Designing an antibody against a Pseudomonas carrier domain

This site asks a binder to satisfy opposite charges and greasy surface at once. Its helices present leucines, an isoleucine and a tyrosine among an aspartate and a run of basic residues, and an adjoining loop adds another aspartate. The target is a carrier domain-containing protein from Pseudomonas, and the binder is an antibody Fv, with heavy and light chains each numbered sequentially. All structures are computed, and every effect described is a model's prediction about the interface, with nothing measured.

Target: MLEDTLKADITADYTAWIEEALENPVAQDENFLDVGGNSMIALELNKRLRKKYDIEVSIEKLFNKSIADAINHSLNQ

Starting antibody: VH: QVQLQQSGAELVKPGASVKLSCKASGYTFTEHKINWVRQRPEQGLEWIGWIRPGDGDTQYNEKFKGKATLTTDTSSSTAYMQLSRLTSEDSAVYFCARRYYLGLFDYWGQGTLVTVSA VL: DIVMTQSPATLSVTPGDRVSLSCRASQSVRAWLHWYQQKSHESPRLLIKYASTLMSGIPSRFSGSGSGSDFTLSINSVEPEDVGVYYCQNVYEEPFTFGAGTKLELK

At the start, the heavy chain covers the target's stretch from Arg50 to Asp54, while the light chain meets Leu6, Asp9, Ile10 and Tyr53. Each mutant is compared with the template, the best design so far.

We begin with heavy R52Y, in CDR-H2, where the arginine lies close to target Arg50. The mutant is predicted to bind far better and becomes the template. The tyrosine rests against Arg50, heavy Asp57 gains a salt bridge to target Lys51, and heavy Leu102 reaches target Leu75. The likely benefit is that a packing surface replaces repulsion between positive charges.

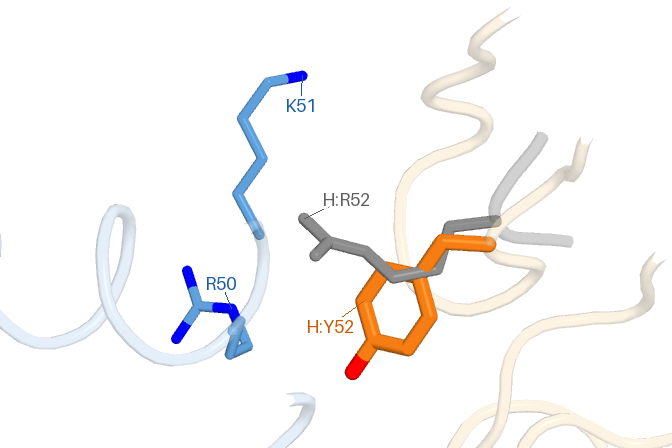
Heavy R52Y near target Arg50 and Lys51, with the old side chain gray, the new one orange and target residues blue. Dashes in these pictures mark polar contacts in a single prediction; only those that persist from model to model count as bonds in the text.

Next is heavy W50Q/L102N with light R30V/Y50L. Heavy Trp50 grazes target Lys51, and heavy Leu102 sits among target Leu2, Ile10, Tyr53, Ile55 and Leu75. Light Arg30 pairs with target Asp9, and light Tyr50 lies on target Leu6. Predicted binding is far worse, and the model cannot place the antibody reliably. A polar amide in a greasy patch and a lost salt bridge are both plausible causes.

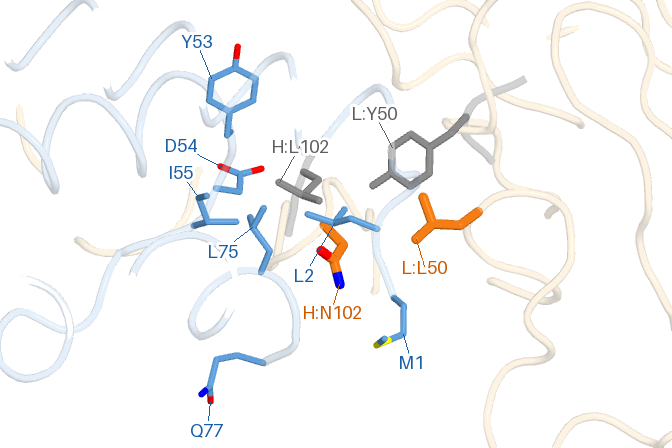
Heavy L102N and light Y50L, with target residues including Leu2, Tyr53, Ile55 and Leu75.

Heavy Y52N is combined with light A31V/W32D/Y50R. Heavy Tyr52 contacts target Arg50, light Ala31 skims target Thr5 and Leu6, and light Tyr50 contacts Leu6. Light Trp32 covers target Leu6, Asp9, Ile10 and Tyr53 and hydrogen-bonds to Asp9. This mutant is predicted to bind far worse, with no dependable pose. Losing aromatic surface and putting an acid beside Asp9 could each contribute.

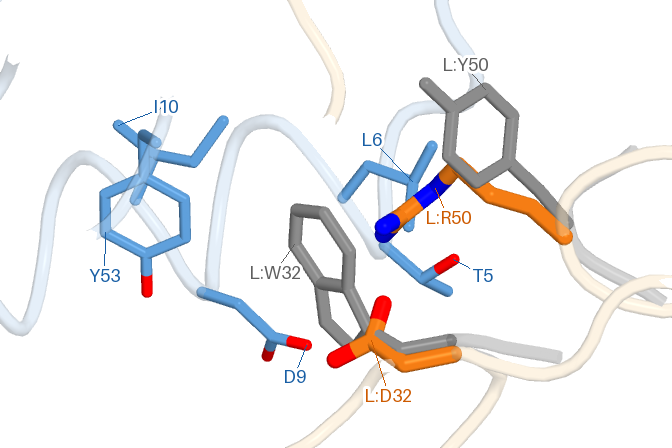
Light W32D/Y50R laid onto the template's pose, near target Thr5, Leu6, Asp9, Ile10 and Tyr53.

Consider heavy Y101R with light V91I. The CDR-H3 tyrosine leans on target Ile55, while the valine has no steady target contact. The pair is predicted to bind better and is carried forward. Arg101 keeps the Ile55 contact and hydrogen-bonds to the backbone of target Ser74, though heavy Leu102 loses its contact with target Ile10 and its bond to target Asp54. Light Ile91 makes no steady contact. Arginine's long stem and polar tip may suit this spot, but the edits are not separated here.

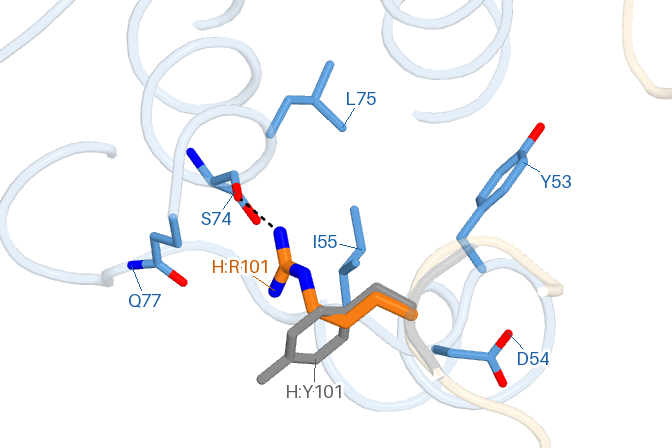
Heavy Y101R near target Asp54, Ile55, Ser74 and Gln77.

In heavy Q59N/L102Y, the glutamine brushes target Lys51, and the leucine nestles against target Tyr53, Ile55 and Leu75, with a main-chain hydrogen bond to Tyr53. The model predicts worse binding. Asn59 still brushes Lys51. Tyr102 keeps the bond and reaches target Leu2 and Ile10, but stops packing against Tyr53, and the heavy Asp57 salt bridge disappears. The larger ring may shift the fit, although Asn59 could share the blame.

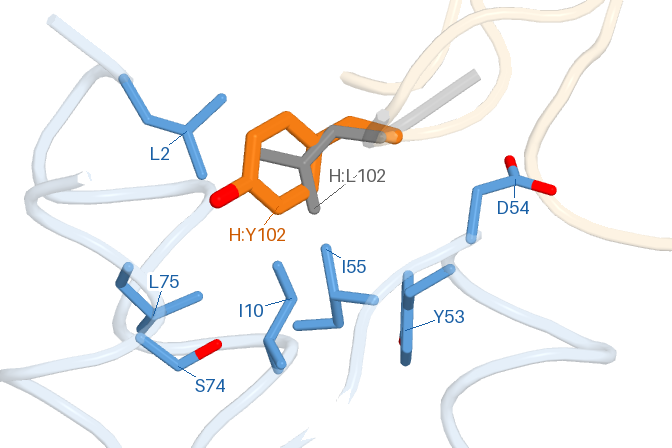
Heavy L102Y among target Leu2, Ile10, Tyr53, Ile55 and Leu75.

Heavy R101L/L102I comes with light W32D/T53I. These replace the arginine at target Ile55 and Ser74, the leucine at target Tyr53, Ile55 and Leu75, the tryptophan over target Leu6, Asp9, Ile10 and Tyr53, and a threonine just touching target Leu2. The mutant is predicted to bind far worse and has no trustworthy pose. Light W32D is a suspect, having appeared in an earlier collapse, but is again not alone.

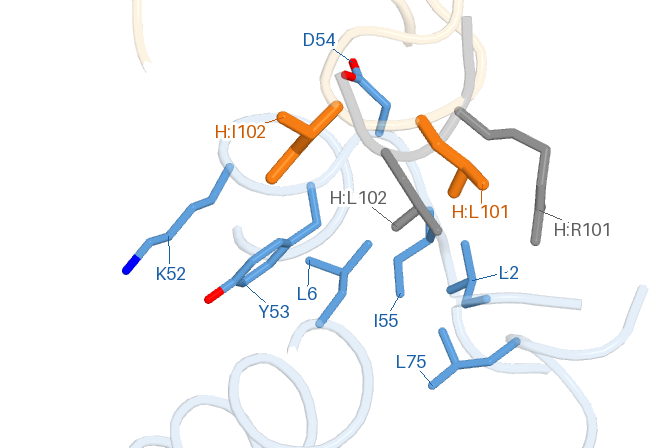
Heavy R101L/L102I near target Tyr53, Asp54, Ile55 and Leu75.

Now take heavy G54A/F105L with light L33F/F96W, at positions without steady target contacts. Binding is predicted to be better, and this becomes the template. The new residues make no steady contacts either, so contacts do not explain the gain. Better support for the loops is one possibility.

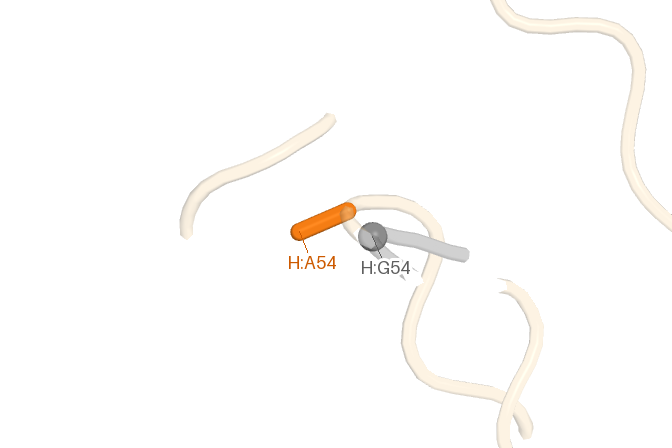
Heavy G54A, with no target residue close enough to draw.

Light W32L replaces only the CDR-L1 tryptophan that spans target Leu6, Asp9, Ile10 and Tyr53. The result is far worse predicted binding. Leucine reaches just Leu6, and the hydrogen bond to Asp9 is gone. Hydrophobicity alone seems insufficient: the indole offers both a broad face and an NH donor.

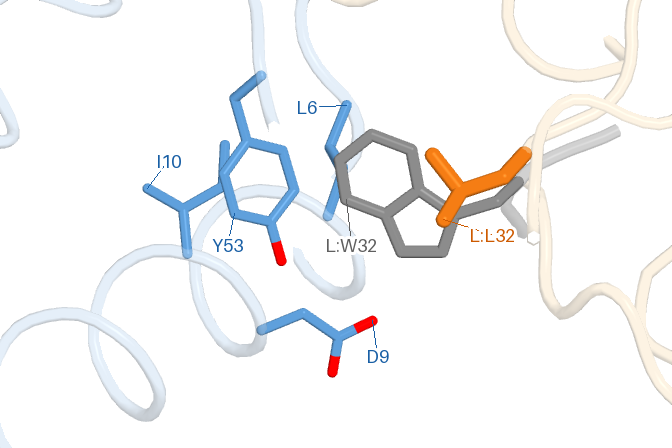
Light W32L beside target Leu6, Asp9, Ile10 and Tyr53.

Heavy A54G/G103Q changes an alanine without steady contacts and a glycine whose backbone bonds to target Asp54. Predicted binding is about the same, so the template stays. Gln103 retains that bond, and both it and heavy Arg99 bond to the backbone of target Lys52, while heavy Leu102 stops packing against target Tyr53. Gains and losses may cancel.

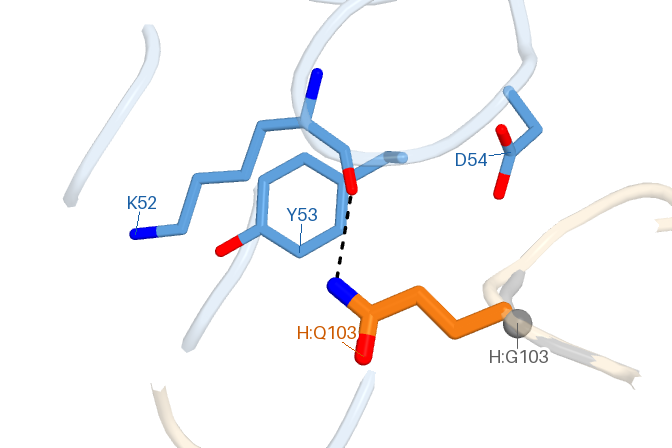
Heavy G103Q near target Lys52, Tyr53 and Asp54.

Heavy R101L removes the arginine that contacts target Ile55 and bonds to Ser74. This mutant is predicted to bind worse. Leucine lies against target Asp54 and Ile55, and heavy Leu102 regains its backbone bond to Asp54, but the Ser74 bond is lost. That suggests the arginine's polar tip adds something that packing does not replace.

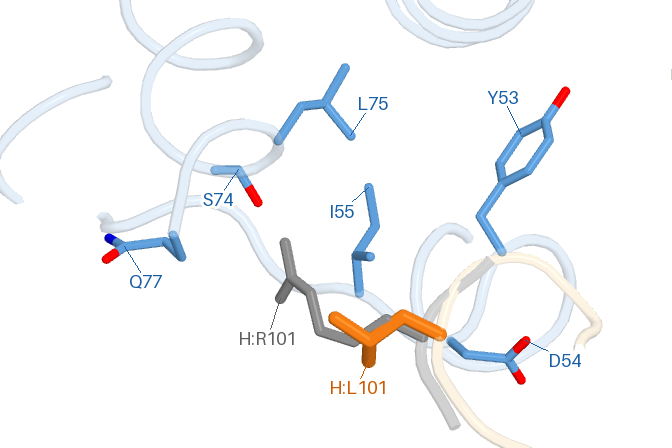
Heavy R101L near target Asp54, Ile55 and Ser74.

Heavy K33D/R99H alters two residues that form salt bridges with target Asp54. The lysine also bonds to the backbone of target Arg50 and Lys51. The prediction is for far worse binding. Asp33 pairs with Arg50, while His99 only grazes target Tyr53 and Asp54. Heavy Gly103 loses its bond, and new hydrogen bonds from heavy His32 and Arg101 apparently cannot make up for stripping Asp54 of its positive partners.

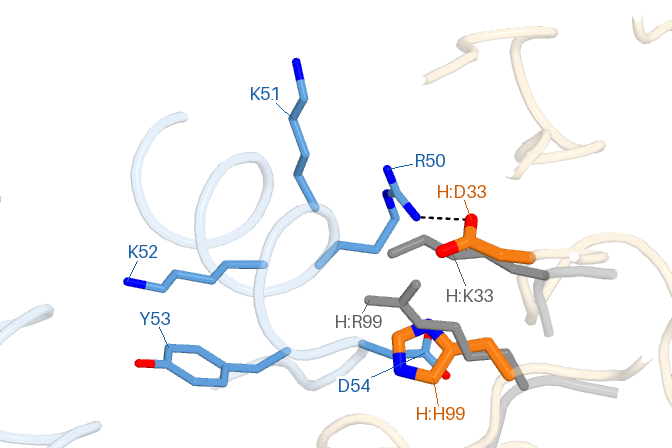
Heavy K33D/R99H near target Arg50, Lys51 and Asp54.

In heavy E31Q/Y52S/D57M/Y100M, Tyr52 rests on target Arg50 and Asp57 pairs with target Lys51, while Glu31 and Tyr100 lightly touch target Arg50 and Asp54, respectively. Together the edits are predicted to bind worse. Gln31 and Ser52 make no steady contact, Met57 lies against Lys51 without a charge to offer, and Met100 remains marginal. The lost ring and salt bridge are the likeliest costs.

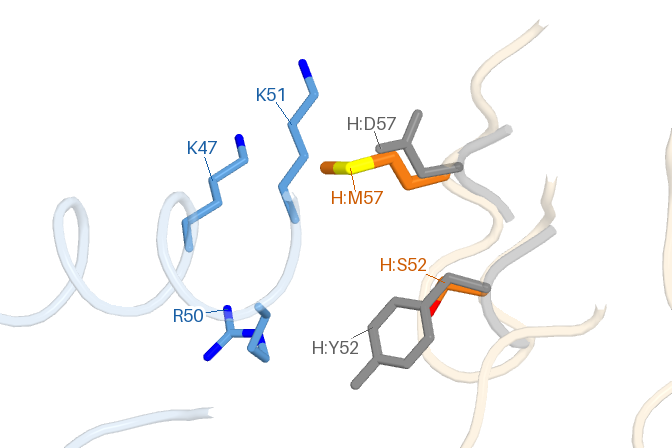
Heavy Y52S/D57M near target Lys47, Arg50 and Lys51.

Heavy R99T is paired with light W96P. The arginine lies against target Asp54 and forms a salt bridge with it, whereas the tryptophan has no steady contact. Binding is predicted to be far worse. Thr99 touches Asp54 without the bridge, and heavy Lys33 and Tyr52 lose their hold on target Arg50. Light Pro96 makes no steady contact but could disturb its loop, so either edit might be responsible.

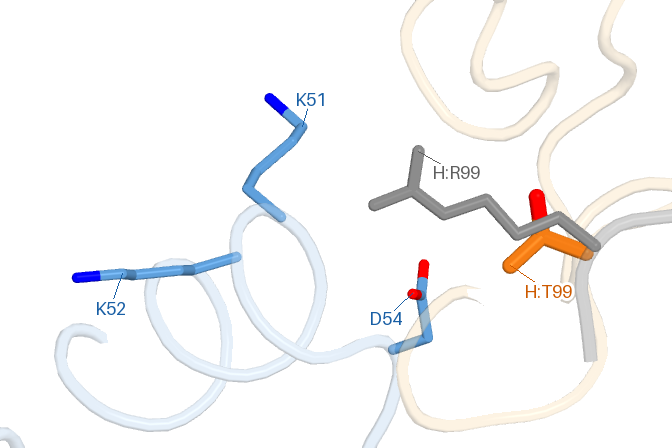
Heavy R99T near target Lys51, Lys52 and Asp54.

Heavy G103M adds a side chain to the residue whose backbone bonds to target Asp54. The model predicts essentially unchanged binding, and the glycine stays. Methionine keeps the bond and meets target Lys52 and Tyr53, while heavy Leu102 gives up packing against Tyr53. As with glutamine, the position seems to work mainly through its backbone.

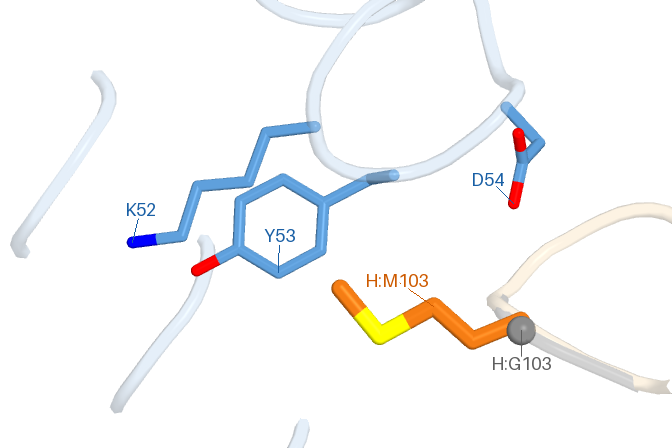
Heavy G103M beside target Lys52, Tyr53 and Asp54.

Heavy R99T on its own replaces the arginine paired with target Asp54. It is predicted to bind far worse. Threonine still touches Asp54, but the salt bridge vanishes, as do the contacts of heavy Lys33 and Tyr52 with target Arg50. The proline is therefore not needed for a large loss, and Arg99 probably helps seat its neighbours as well as matching a charge.

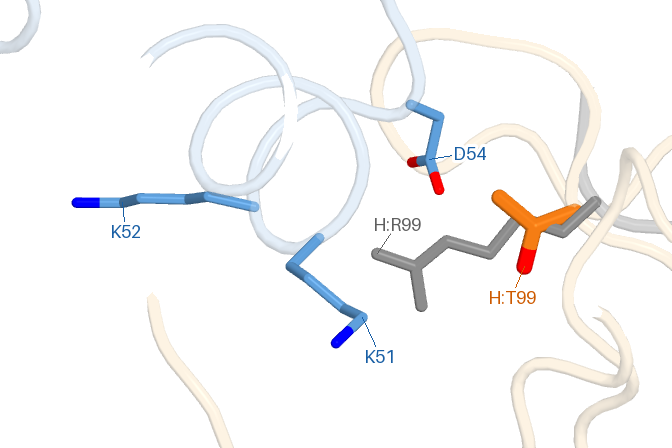
Heavy R99T alone, with target Lys51, Lys52 and Asp54.

Heavy L102I with light S52N changes the leucine against target Tyr53, Ile55 and Leu75 and a serine against target Leu2. The mutant is predicted to bind about as well as the template, which is retained. Ile102 keeps the main-chain bond to Tyr53 and contacts target Leu2, Ile10 and Ile55, while light Asn52 skims target Glu3. The patch appears to accept either branched aliphatic residue.

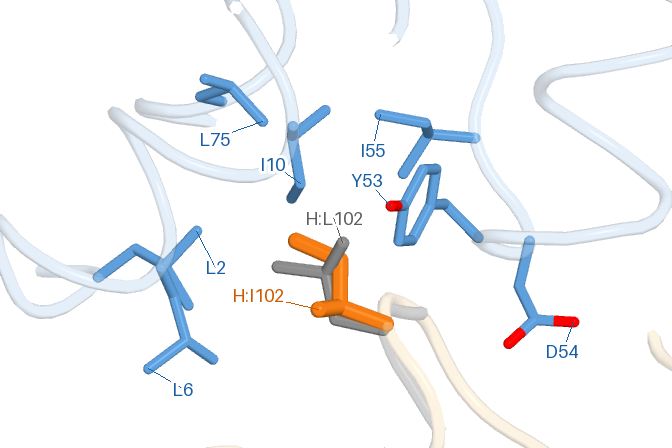
Heavy L102I among target Leu2, Ile10, Tyr53, Ile55 and Leu75.

The best design overall carries heavy R52Y/G54A/Y101R/F105L and light L33F/V91I/F96W. It has a confidently modelled interface and is predicted to bind far better than the starting antibody.

Final antibody: VH: QVQLQQSGAELVKPGASVKLSCKASGYTFTEHKINWVRQRPEQGLEWIGWIYPADGDTQYNEKFKGKATLTTDTSSSTAYMQLSRLTSEDSAVYFCARRYRLGLLDYWGQGTLVTVSA VL: DIVMTQSPATLSVTPGDRVSLSCRASQSVRAWFHWYQQKSHESPRLLIKYASTLMSGIPSRFSGSGSGSDFTLSINSVEPEDVGVYYCQNIYEEPWTFGAGTKLELK

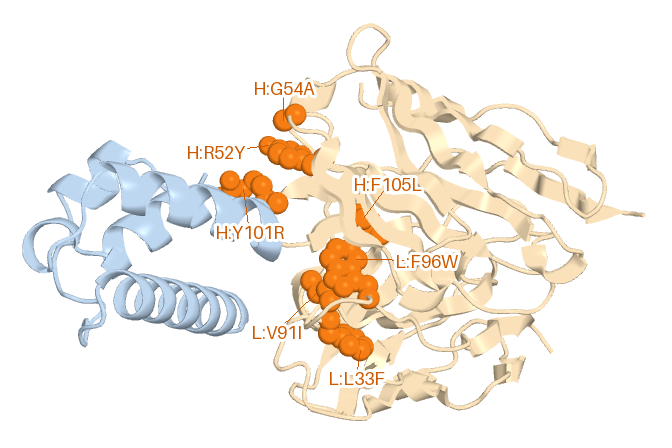
The final complex, with the target pale blue, the antibody pale orange and side chains that differ from the start as orange spheres.

The predictions favor positive partners for target Asp54, with heavy Arg99 tested alone and heavy Lys33 supported only in combination. They favor tryptophan at light 32, covering the hydrophobic patch while bonding to target Asp9, which light Arg30 also pairs with. Near target Arg50 and Lys51, they prefer a neutral aromatic at heavy 52 and, less certainly, an acid at heavy 57. Heavy 101 suits an arginine that can reach the backbone of target Ser74, heavy 102 suits leucine or isoleucine, and heavy 103 tolerates larger side chains without gain. The changes to avoid are a positive charge at heavy 52, a smaller side chain at light 32, and loss of the salt bridges to target Asp54.